# Single edits to a minibinder against a Halomonas DUF2267 protein

The starting design is a helical minibinder of 93 residues that rests two helices and a loop against a DUF2267 domain-containing protein from Halomonas.

Target: MSDTGLDVFHKTLQKTHIWLDELMQERPNCSKQEAWHTLCATLRTLRDKLPADLAAHFAAQLPLLLRGAFYEQYDPAQQPMPLRSQEEFLQQVQSTPGMIERVDADTVSAVLRVVSRQVDPGLTDKLRQALSEETRSLWAA

Starting design: SSAIYDEAQEVFVDAADDVESGVYSEEMIKKTRELIRNMKKNGVLLDEDFIRIALRAFYVDLFGIDLKRVDEFTKLVLKIVKEVEEEDAAANN

Predicted structure:
């Protein structure tokens, strides 16, 4: 095993916990376990909503662990999902296994703000533009 | 400090032969349990889904170990997590 492979694992554990901690700062009553499931559910919903090539560009900017989570149970035949309304998007996030708490717009918007801080701003602009008008409002702030 | 992530890396590197073979030494189990206690103390996520994804990223993606072997080891790790959590619950009562 190369030293480069070991550095990647250390870094992805550390980076993933930075994402979790940032989400918990925006959601103080959210446990780390709840933050993990909320983050994964939102990322997977984005995965399925986005055009496949844009979703791949997004995944390339994720830490290795979140990239692994992003691709769990991925079925590109369903992509892009016709989630046209905010409510459809939220319901898709809520339907993800492991979601214990009620998902609302504030929860998803908090995740998307973490994404905007961690991912290149040019890419997040493209991701926002690929969403429907009603869904894009989740990523306004 | 990233000392806990260095400890995790060291323990899981040392476990790799056991993981690949499917035969777990008592020494490896003891080191893994100690790591899990330290991870919990340091606020490292111990969620089942997170652990499964992390161990697959480490052993399948980086070491090329067969997925079946990695999933078997994951079951052991999750058992240890549950035992450590039960230890803490008992100590608080």
């Amino acid at each position: 095993m190369s030293d480069t492979g070991l550095d990647v694992f250390h870094k992805t554990l550390q980076k993933t916990h930075i994402w979790l901690d940032e989400l918990m700062q925006e959601r103080p009553n959210c446990s780390k376990q709840e933050a993990w499931h909320t983050l994964c559910a939102t990322l997977r919903t984005l995965r399925d909503k986005l055009p496949a090539d844009l979703a791949a560009h997004f995944a390339a900017q994720l830490p290795l662990l979140l990239r692994g989570a992003f691709y769990e149970q991925y079925d590109p035949a369903q992509q892009p999902m016709p989630l046209r309304s905010q409510e459809e998007f939220l319901q898709q996030v809520q339907s993800t296994p492991g979601m214990i708490e009620r998902v609302d717009a504030d929860t998803v918007s908090a995740v998307l703000r973490v994404v905007s801080r961690q991912v290149d701003p040019g890419l997040t602009d493209k991701l926002r533009q690929a969403l429907s008008e009603e869904t894009r409002s989740l990523w306004a702030a | 400090s990233s000392a806990i992530y260095d400890e995790a890396q060291e323990v899981f590197v040392d476990a790799a032969d056991d993981v690949e073979s499917g035969v777990y030494s008592e020494e490896m189990i003891k080191k893994t349990r100690e790591l899990i206690r330290n991870m919990k103390k340091n606020g490292v996520l111990l969620d089942e889904d997170f652990i499964r994804i992390a161990l697959r990223a480490f052993y399948v993606d980086l070491f090329g170990i067969d997925l079946k072997r990695v999933d078997e080891f994951t079951k052991l790790v999750l058992k240890i997590v549950k035992e450590v959590e039960e230890e803490d619950a008992a100590a608080n009562n």

All structures and outcomes here, including any effect on binding, are computed predictions rather than laboratory measurements.

On binder helix 1, Tyr5 lies against target His10, Leu13 and Gln14, while binder Asp6 hydrogen-bonds to that same histidine. The binder's loop brings Gly43, Leu45 and Asp47 to a patch formed by target His17, Lys32, Gln33, Trp36 and His37. Binder helix 3 sets Phe50 among target Leu13, His17, Trp36 and Leu65, and runs on past target Leu64 and Phe9. Its Arg52 and Arg56 form salt bridges with target Glu72.

Each round makes one edit to the incumbent, the best design so far.

## Round 1: Q9N

Q9N is level with the starting design by the score, so the start remains the incumbent. Both glutamine and the shorter asparagine reach from helix 1 to target Leu6, suggesting that this contact tolerates the loss of a methylene group.

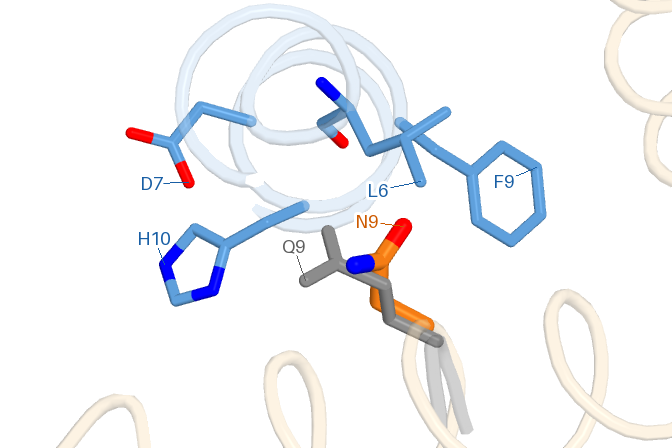
Q9N beside target Leu6, Asp7, Phe9 and His10, with the old side chain gray, the new one orange and target residues blue. Each close-up shows one of several predicted models, with close polar atoms joined by dashes; the text follows the consensus of the predictions, so the two can differ.

## Round 2: Y5F

Y5F leaves the score essentially unchanged and is not kept. Phenylalanine retains the tyrosine's contacts with target His10, Leu13 and Gln14 and also meets His17. The ring appears to do the useful work, with little help from the hydroxyl.

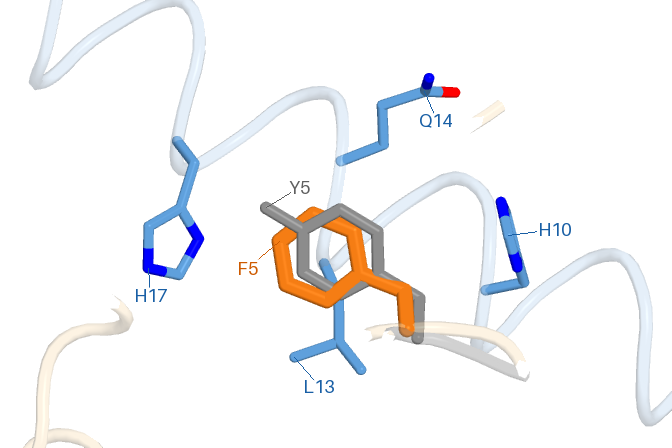
Y5F with target His10, Leu13, Gln14 and His17.

## Round 3: Y5W

By the score, Y5W is inferior, and Tyr5 stays. Tryptophan touches the same target residues as phenylalanine, and binder Asp47 gains a hydrogen bond to target Trp36. These contacts do not explain the decline, though the larger indole may fit the surface less comfortably.

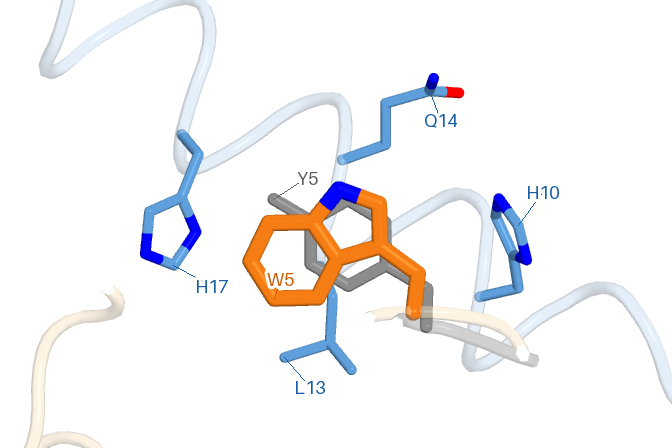
Y5W against target His10, Leu13, Gln14 and His17.

## Round 4: F50D

F50D is far inferior by the score and is discarded. Binder Phe50 nestles among target Leu13, His17, Trp36 and Leu65, whereas the aspartate variant cannot be placed reliably on the target. Trading a large ring for a small charged group probably removes a central hydrophobic anchor.

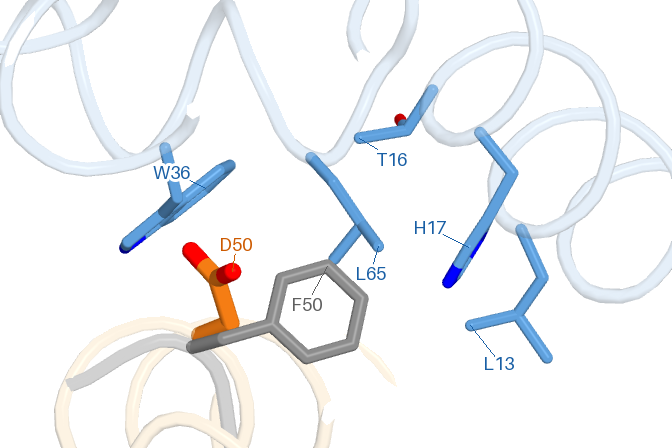
F50D laid onto the earlier design's pose, with target Leu13, Thr16, His17, Trp36 and Leu65.

## Round 5: A57L

A57L is superior by the score and becomes the incumbent. On helix 3, alanine reaches only target Leu64, while leucine spans Leu64 and Leu65. Binder Asp49 loses its hydrogen bond to target Trp36, and binder Ala54 its contact with target Leu65. Fuller nonpolar packing against the leucine pair plausibly outweighs those losses.

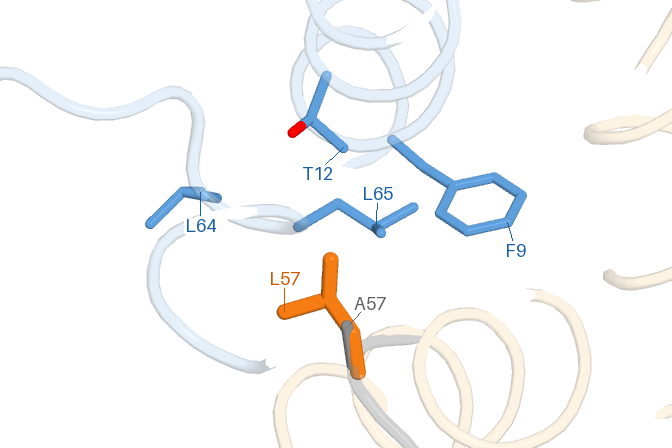
A57L near target Phe9, Thr12, Leu64 and Leu65.

## Round 6: L57Y

The score ranks L57Y inferior, so leucine is retained. Tyrosine adds target Phe9 to the Leu64 and Leu65 contacts. However, binder Phe12 parts from target Phe9, and binder Ile53 from target Leu65 and Glu72. The bulky ring seems to make room for itself at the expense of other packing.

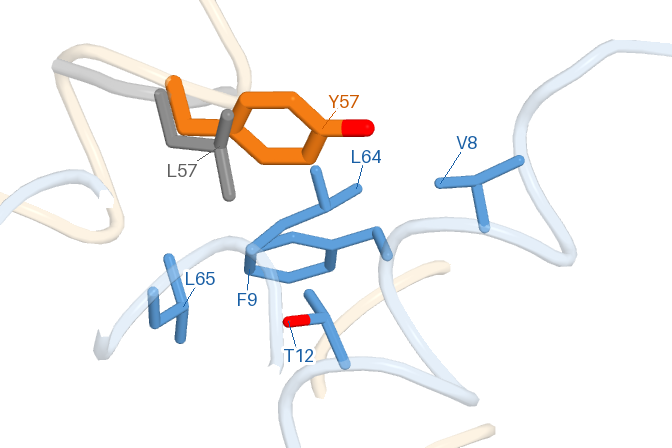
L57Y among target Val8, Phe9, Thr12, Leu64 and Leu65.

## Round 7: Y5Q

With Y5Q the design is far inferior by the score, and the incumbent stands. Binder Tyr5 covers target His10, Leu13, Gln14 and His17 in the incumbent, but glutamine finds no lasting partner. Hydrogen bonds from binder Asp6 to target His10 and from the binder's Leu45 backbone to target His17 also vanish. Despite some new contacts elsewhere, an aromatic face here appears important for seating helix 1.

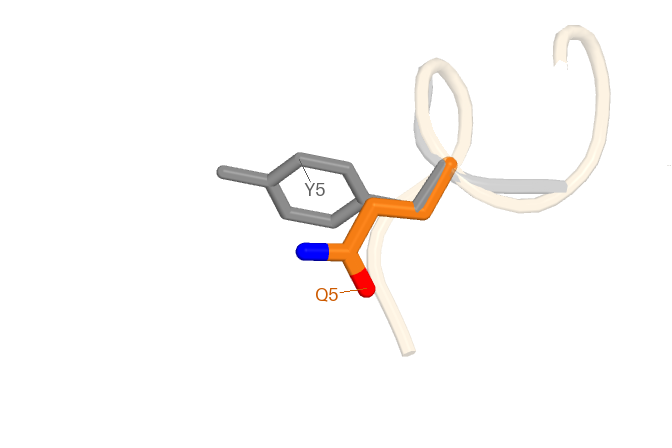
Y5Q with the old binder laid onto the new pose and no target residue near enough to draw.

## Round 8: D49L

D49L proves inferior by the score and is dropped. In the incumbent, Asp49 on helix 3 forms a salt bridge with target Arg44. Leucine instead leans on target Trp36 and Glu72, and further packing appears elsewhere. The charge pair is probably worth more than a nonpolar group in these partly charged surroundings.

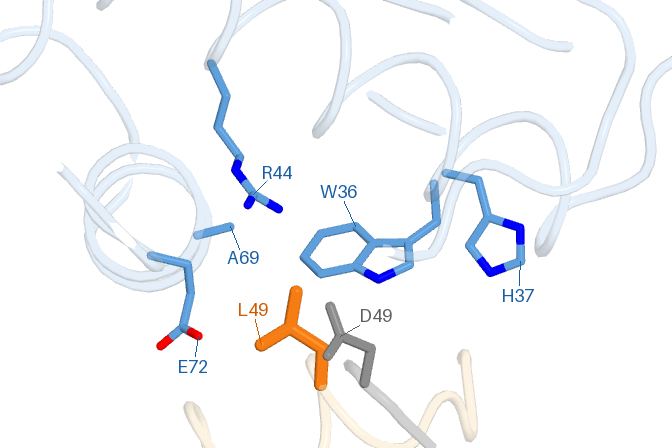
D49L with target Trp36, His37, Arg44, Ala69 and Glu72.

## Round 9: D6K

D6K comes out superior by the score and is carried forward with A57L. The aspartate's hydrogen bond to target His10 gives way to lysine packing against that residue. Nearby, binder Gln9 gains contact with target Phe9 and His10, including a hydrogen bond to the histidine. The benefit may come from this resettling of helix 1 as much as from lysine itself.

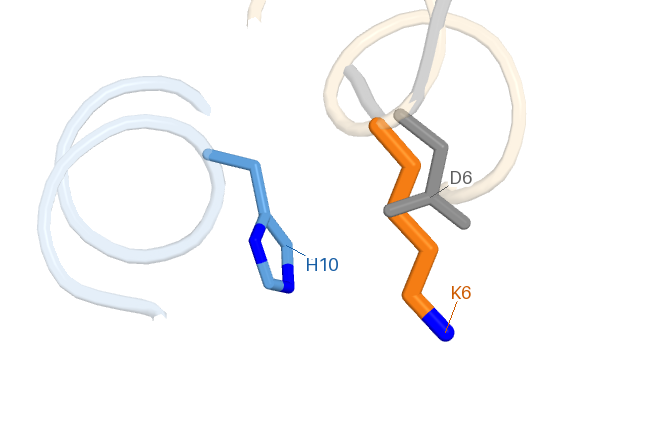
D6K next to target His10.

## Round 10: I53W

By the score, I53W is far inferior, and isoleucine remains. Binder Ile53 fits against target Leu65, Ala69 and Glu72, while tryptophan meets Gly68 and Glu72. Binder Arg52 also loses its salt bridge to target Glu72, and binder Asp47 its hold on target Trp36. The indole is likely too large for a spot where the helices approach closely.

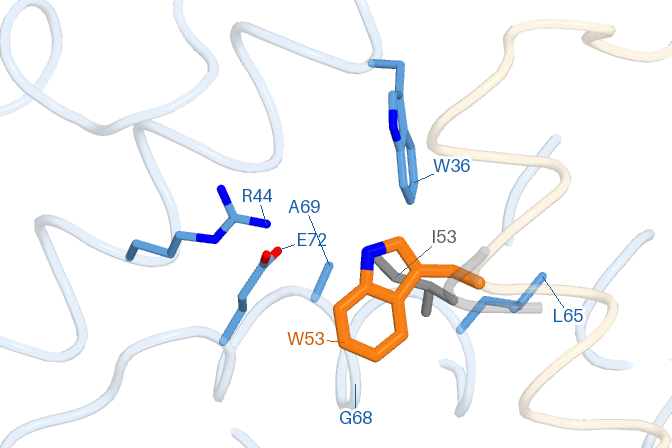
I53W amid target Trp36, Arg44, Leu65, Gly68, Ala69 and Glu72.

## Round 11: F58L

F58L is superior by the score and joins A57L and D6K in the incumbent. Either side chain contacts target Phe9 from helix 3, and binder Gln9 gains a hydrogen bond to that residue's backbone. The smaller leucine may let the surfaces settle together, although the contacts offer only a partial explanation.

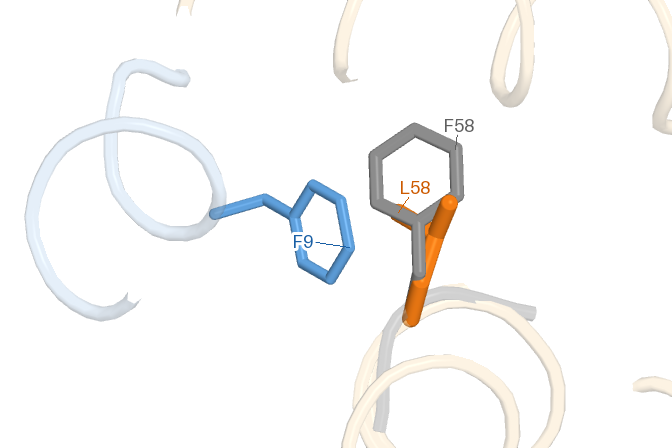
F58L beside target Phe9.

## Round 12: L57R

L57R gives an inferior design by the score and is set aside. Arginine keeps the contact with target Leu64 but exchanges Leu65 for Gly68. A charged group presumably suits this nonpolar patch less well than leucine, even with added packing elsewhere on target Leu6 and Thr16.

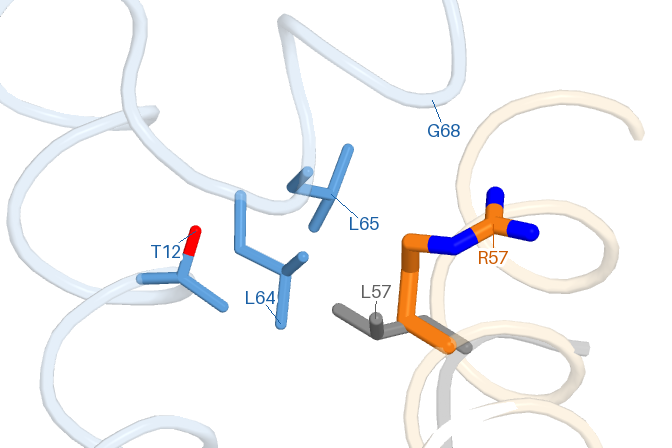
L57R with target Thr12, Leu64, Leu65 and Gly68.

## Round 13: R52K

The score hardly distinguishes R52K from the incumbent, which keeps Arg52. The arginine's salt bridge to target Glu72 disappears, and lysine makes no persistent contact in its place. That bridge may contribute little, or new packing of binder Gln9 and Val13 on target Leu6 may compensate.

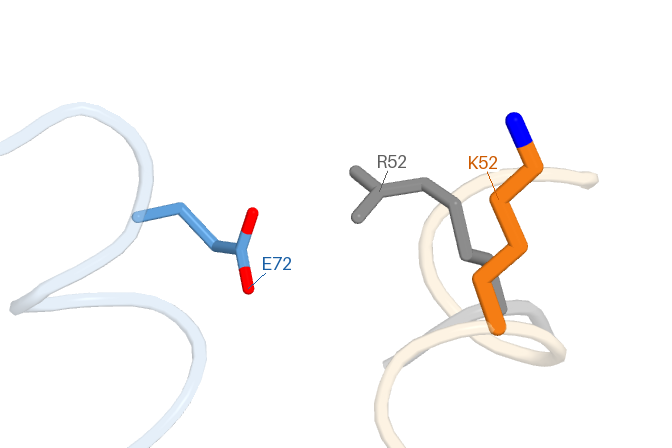
R52K and target Glu72.

## Round 14: F63V

F63V is on a par with the incumbent by the score and is not adopted. Phe63 on binder helix 3 only grazes target Leu6. Valine makes fuller contact with it, as do binder Val13 and Leu62, so extra packing on this target loop seems to offer little net benefit.

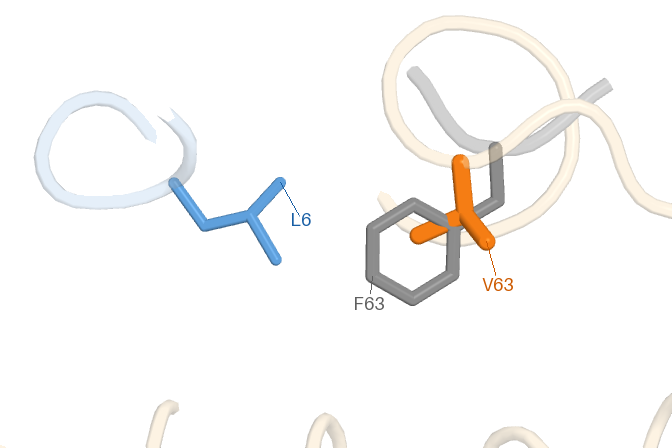
F63V near target Leu6.

## Round 15: L57N

L57N ranks inferior by the score, leaving Leu57 in place. Asparagine touches target Leu64 but not Leu65, much as alanine does. Taken with the tyrosine and arginine variants, this suggests that the position favors a medium-sized nonpolar side chain that reaches both leucines without crowding its neighbors.

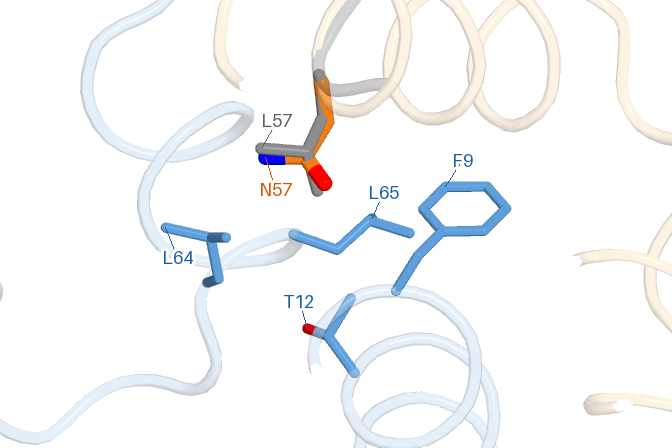
L57N alongside target Phe9, Thr12, Leu64 and Leu65.

## Round 16: D47N

D47N is inferior by the score and goes no further. From the binder's loop, Asp47 hydrogen-bonds to target Gln33, Trp36 and His37, whereas asparagine merely brushes them. The side chains are similar in size, so the network probably depends on the carboxylate's charge and its two accepting oxygens.

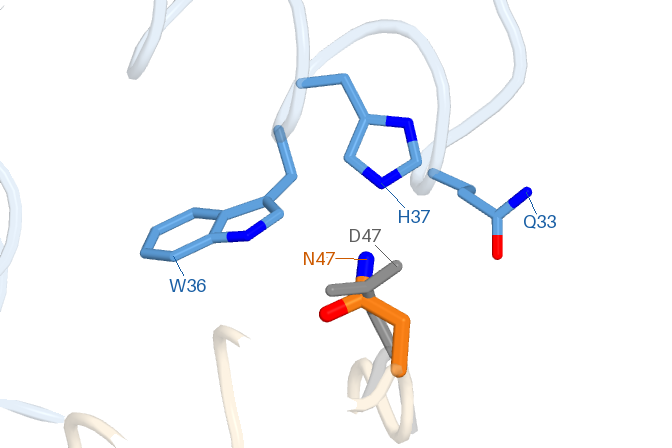
D47N facing target Gln33, Trp36 and His37.

## Round 17: S2A

S2A makes no appreciable difference to the score, and serine stays. At the beginning of binder helix 1, both residues have only glancing contact with target Gln14, which is consistent with a peripheral position.

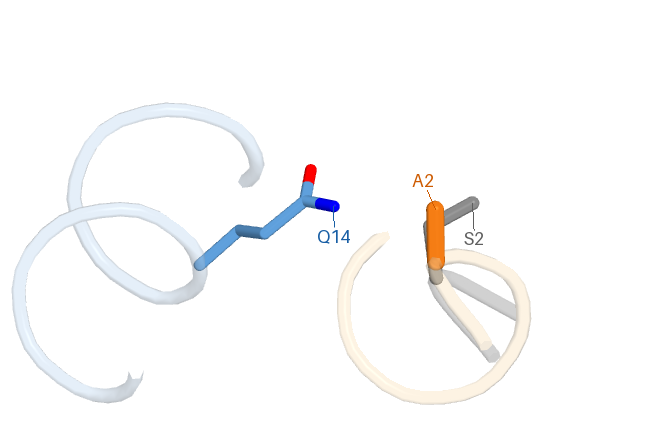
S2A beside target Gln14.

## Round 18: L45F

Judged by the score, L45F is inferior, and the incumbent holds. Phenylalanine preserves the backbone hydrogen bond to target His17 and the packing on Lys32, Gln33 and Trp36, while adding packing on His17 and Leu20. Yet binder Asp47 loses its hydrogen bond to target His37 and its packing on Gln33. The larger ring may disturb the loop's polar network.

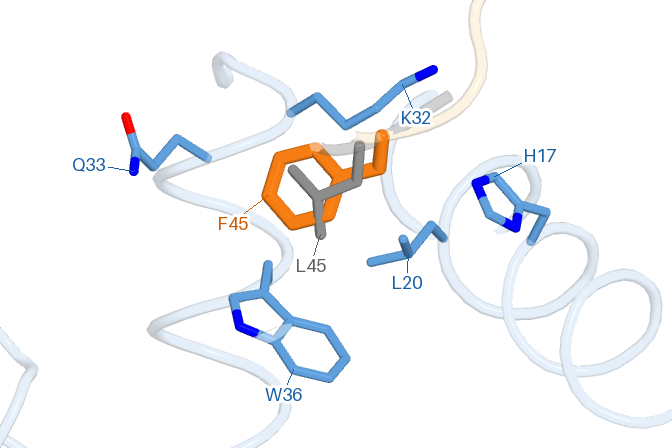
L45F among target His17, Leu20, Lys32, Gln33 and Trp36.

## Round 19: G43Y

G43Y roughly ties with the incumbent by the score and is not taken up. This binder loop position hydrogen-bonds to target Lys32 through its backbone, with either glycine or tyrosine. The added ring finds no target contact, which may be why so little changes.

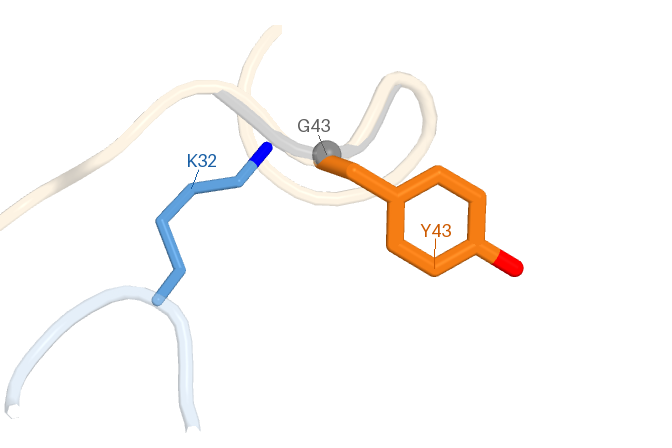
G43Y with target Lys32.

## The final design: D6K+A57L+F58L

The overall best design carries D6K+A57L+F58L. It is far superior to the start by the score, and its interface is predicted with confidence.

Final design: SSAIYKEAQEVFVDAADDVESGVYSEEMIKKTRELIRNMKKNGVLLDEDFIRIALRLLYVDLFGIDLKRVDEFTKLVLKIVKEVEEEDAAANN

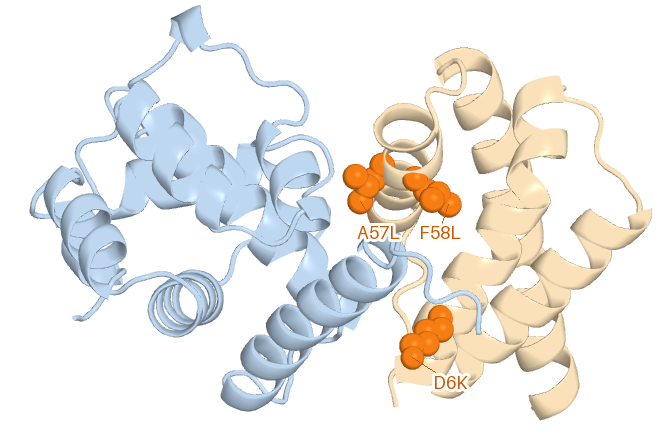
The whole final complex, with the target pale blue, the binder pale orange and the side chains changed by D6K+A57L+F58L as orange spheres.

## What this target wants from a binder

The predictions favor a hydrophobic core of well-matched side chains. Binder Phe50 against target Leu13, His17, Trp36 and Leu65, binder Ile53 against target Leu65 and Ala69, and tyrosine or phenylalanine at binder position 5 appear to carry the interface. Leucine is preferred at binder position 57, across target Leu64 and Leu65, and at position 58, against target Phe9.

Around that core, the predictions favor aspartate at binder position 47 for target Gln33, Trp36 and His37, aspartate over leucine at position 49 near target Arg44, and lysine over aspartate at position 6 beside target His10. The substitutions tried at binder positions 2, 9, 43, 52 and 63 matter little.

For predicted binding, the changes to avoid are polar or charged replacements at binder positions 5, 50 and 57, loss of the carboxylate at 47 or 49, and oversized rings at 5, 45, 53 and 57. Several of those rings touch more of the target and still fare worse, so a side chain is best judged by how well it fits and by which neighboring interactions it preserves.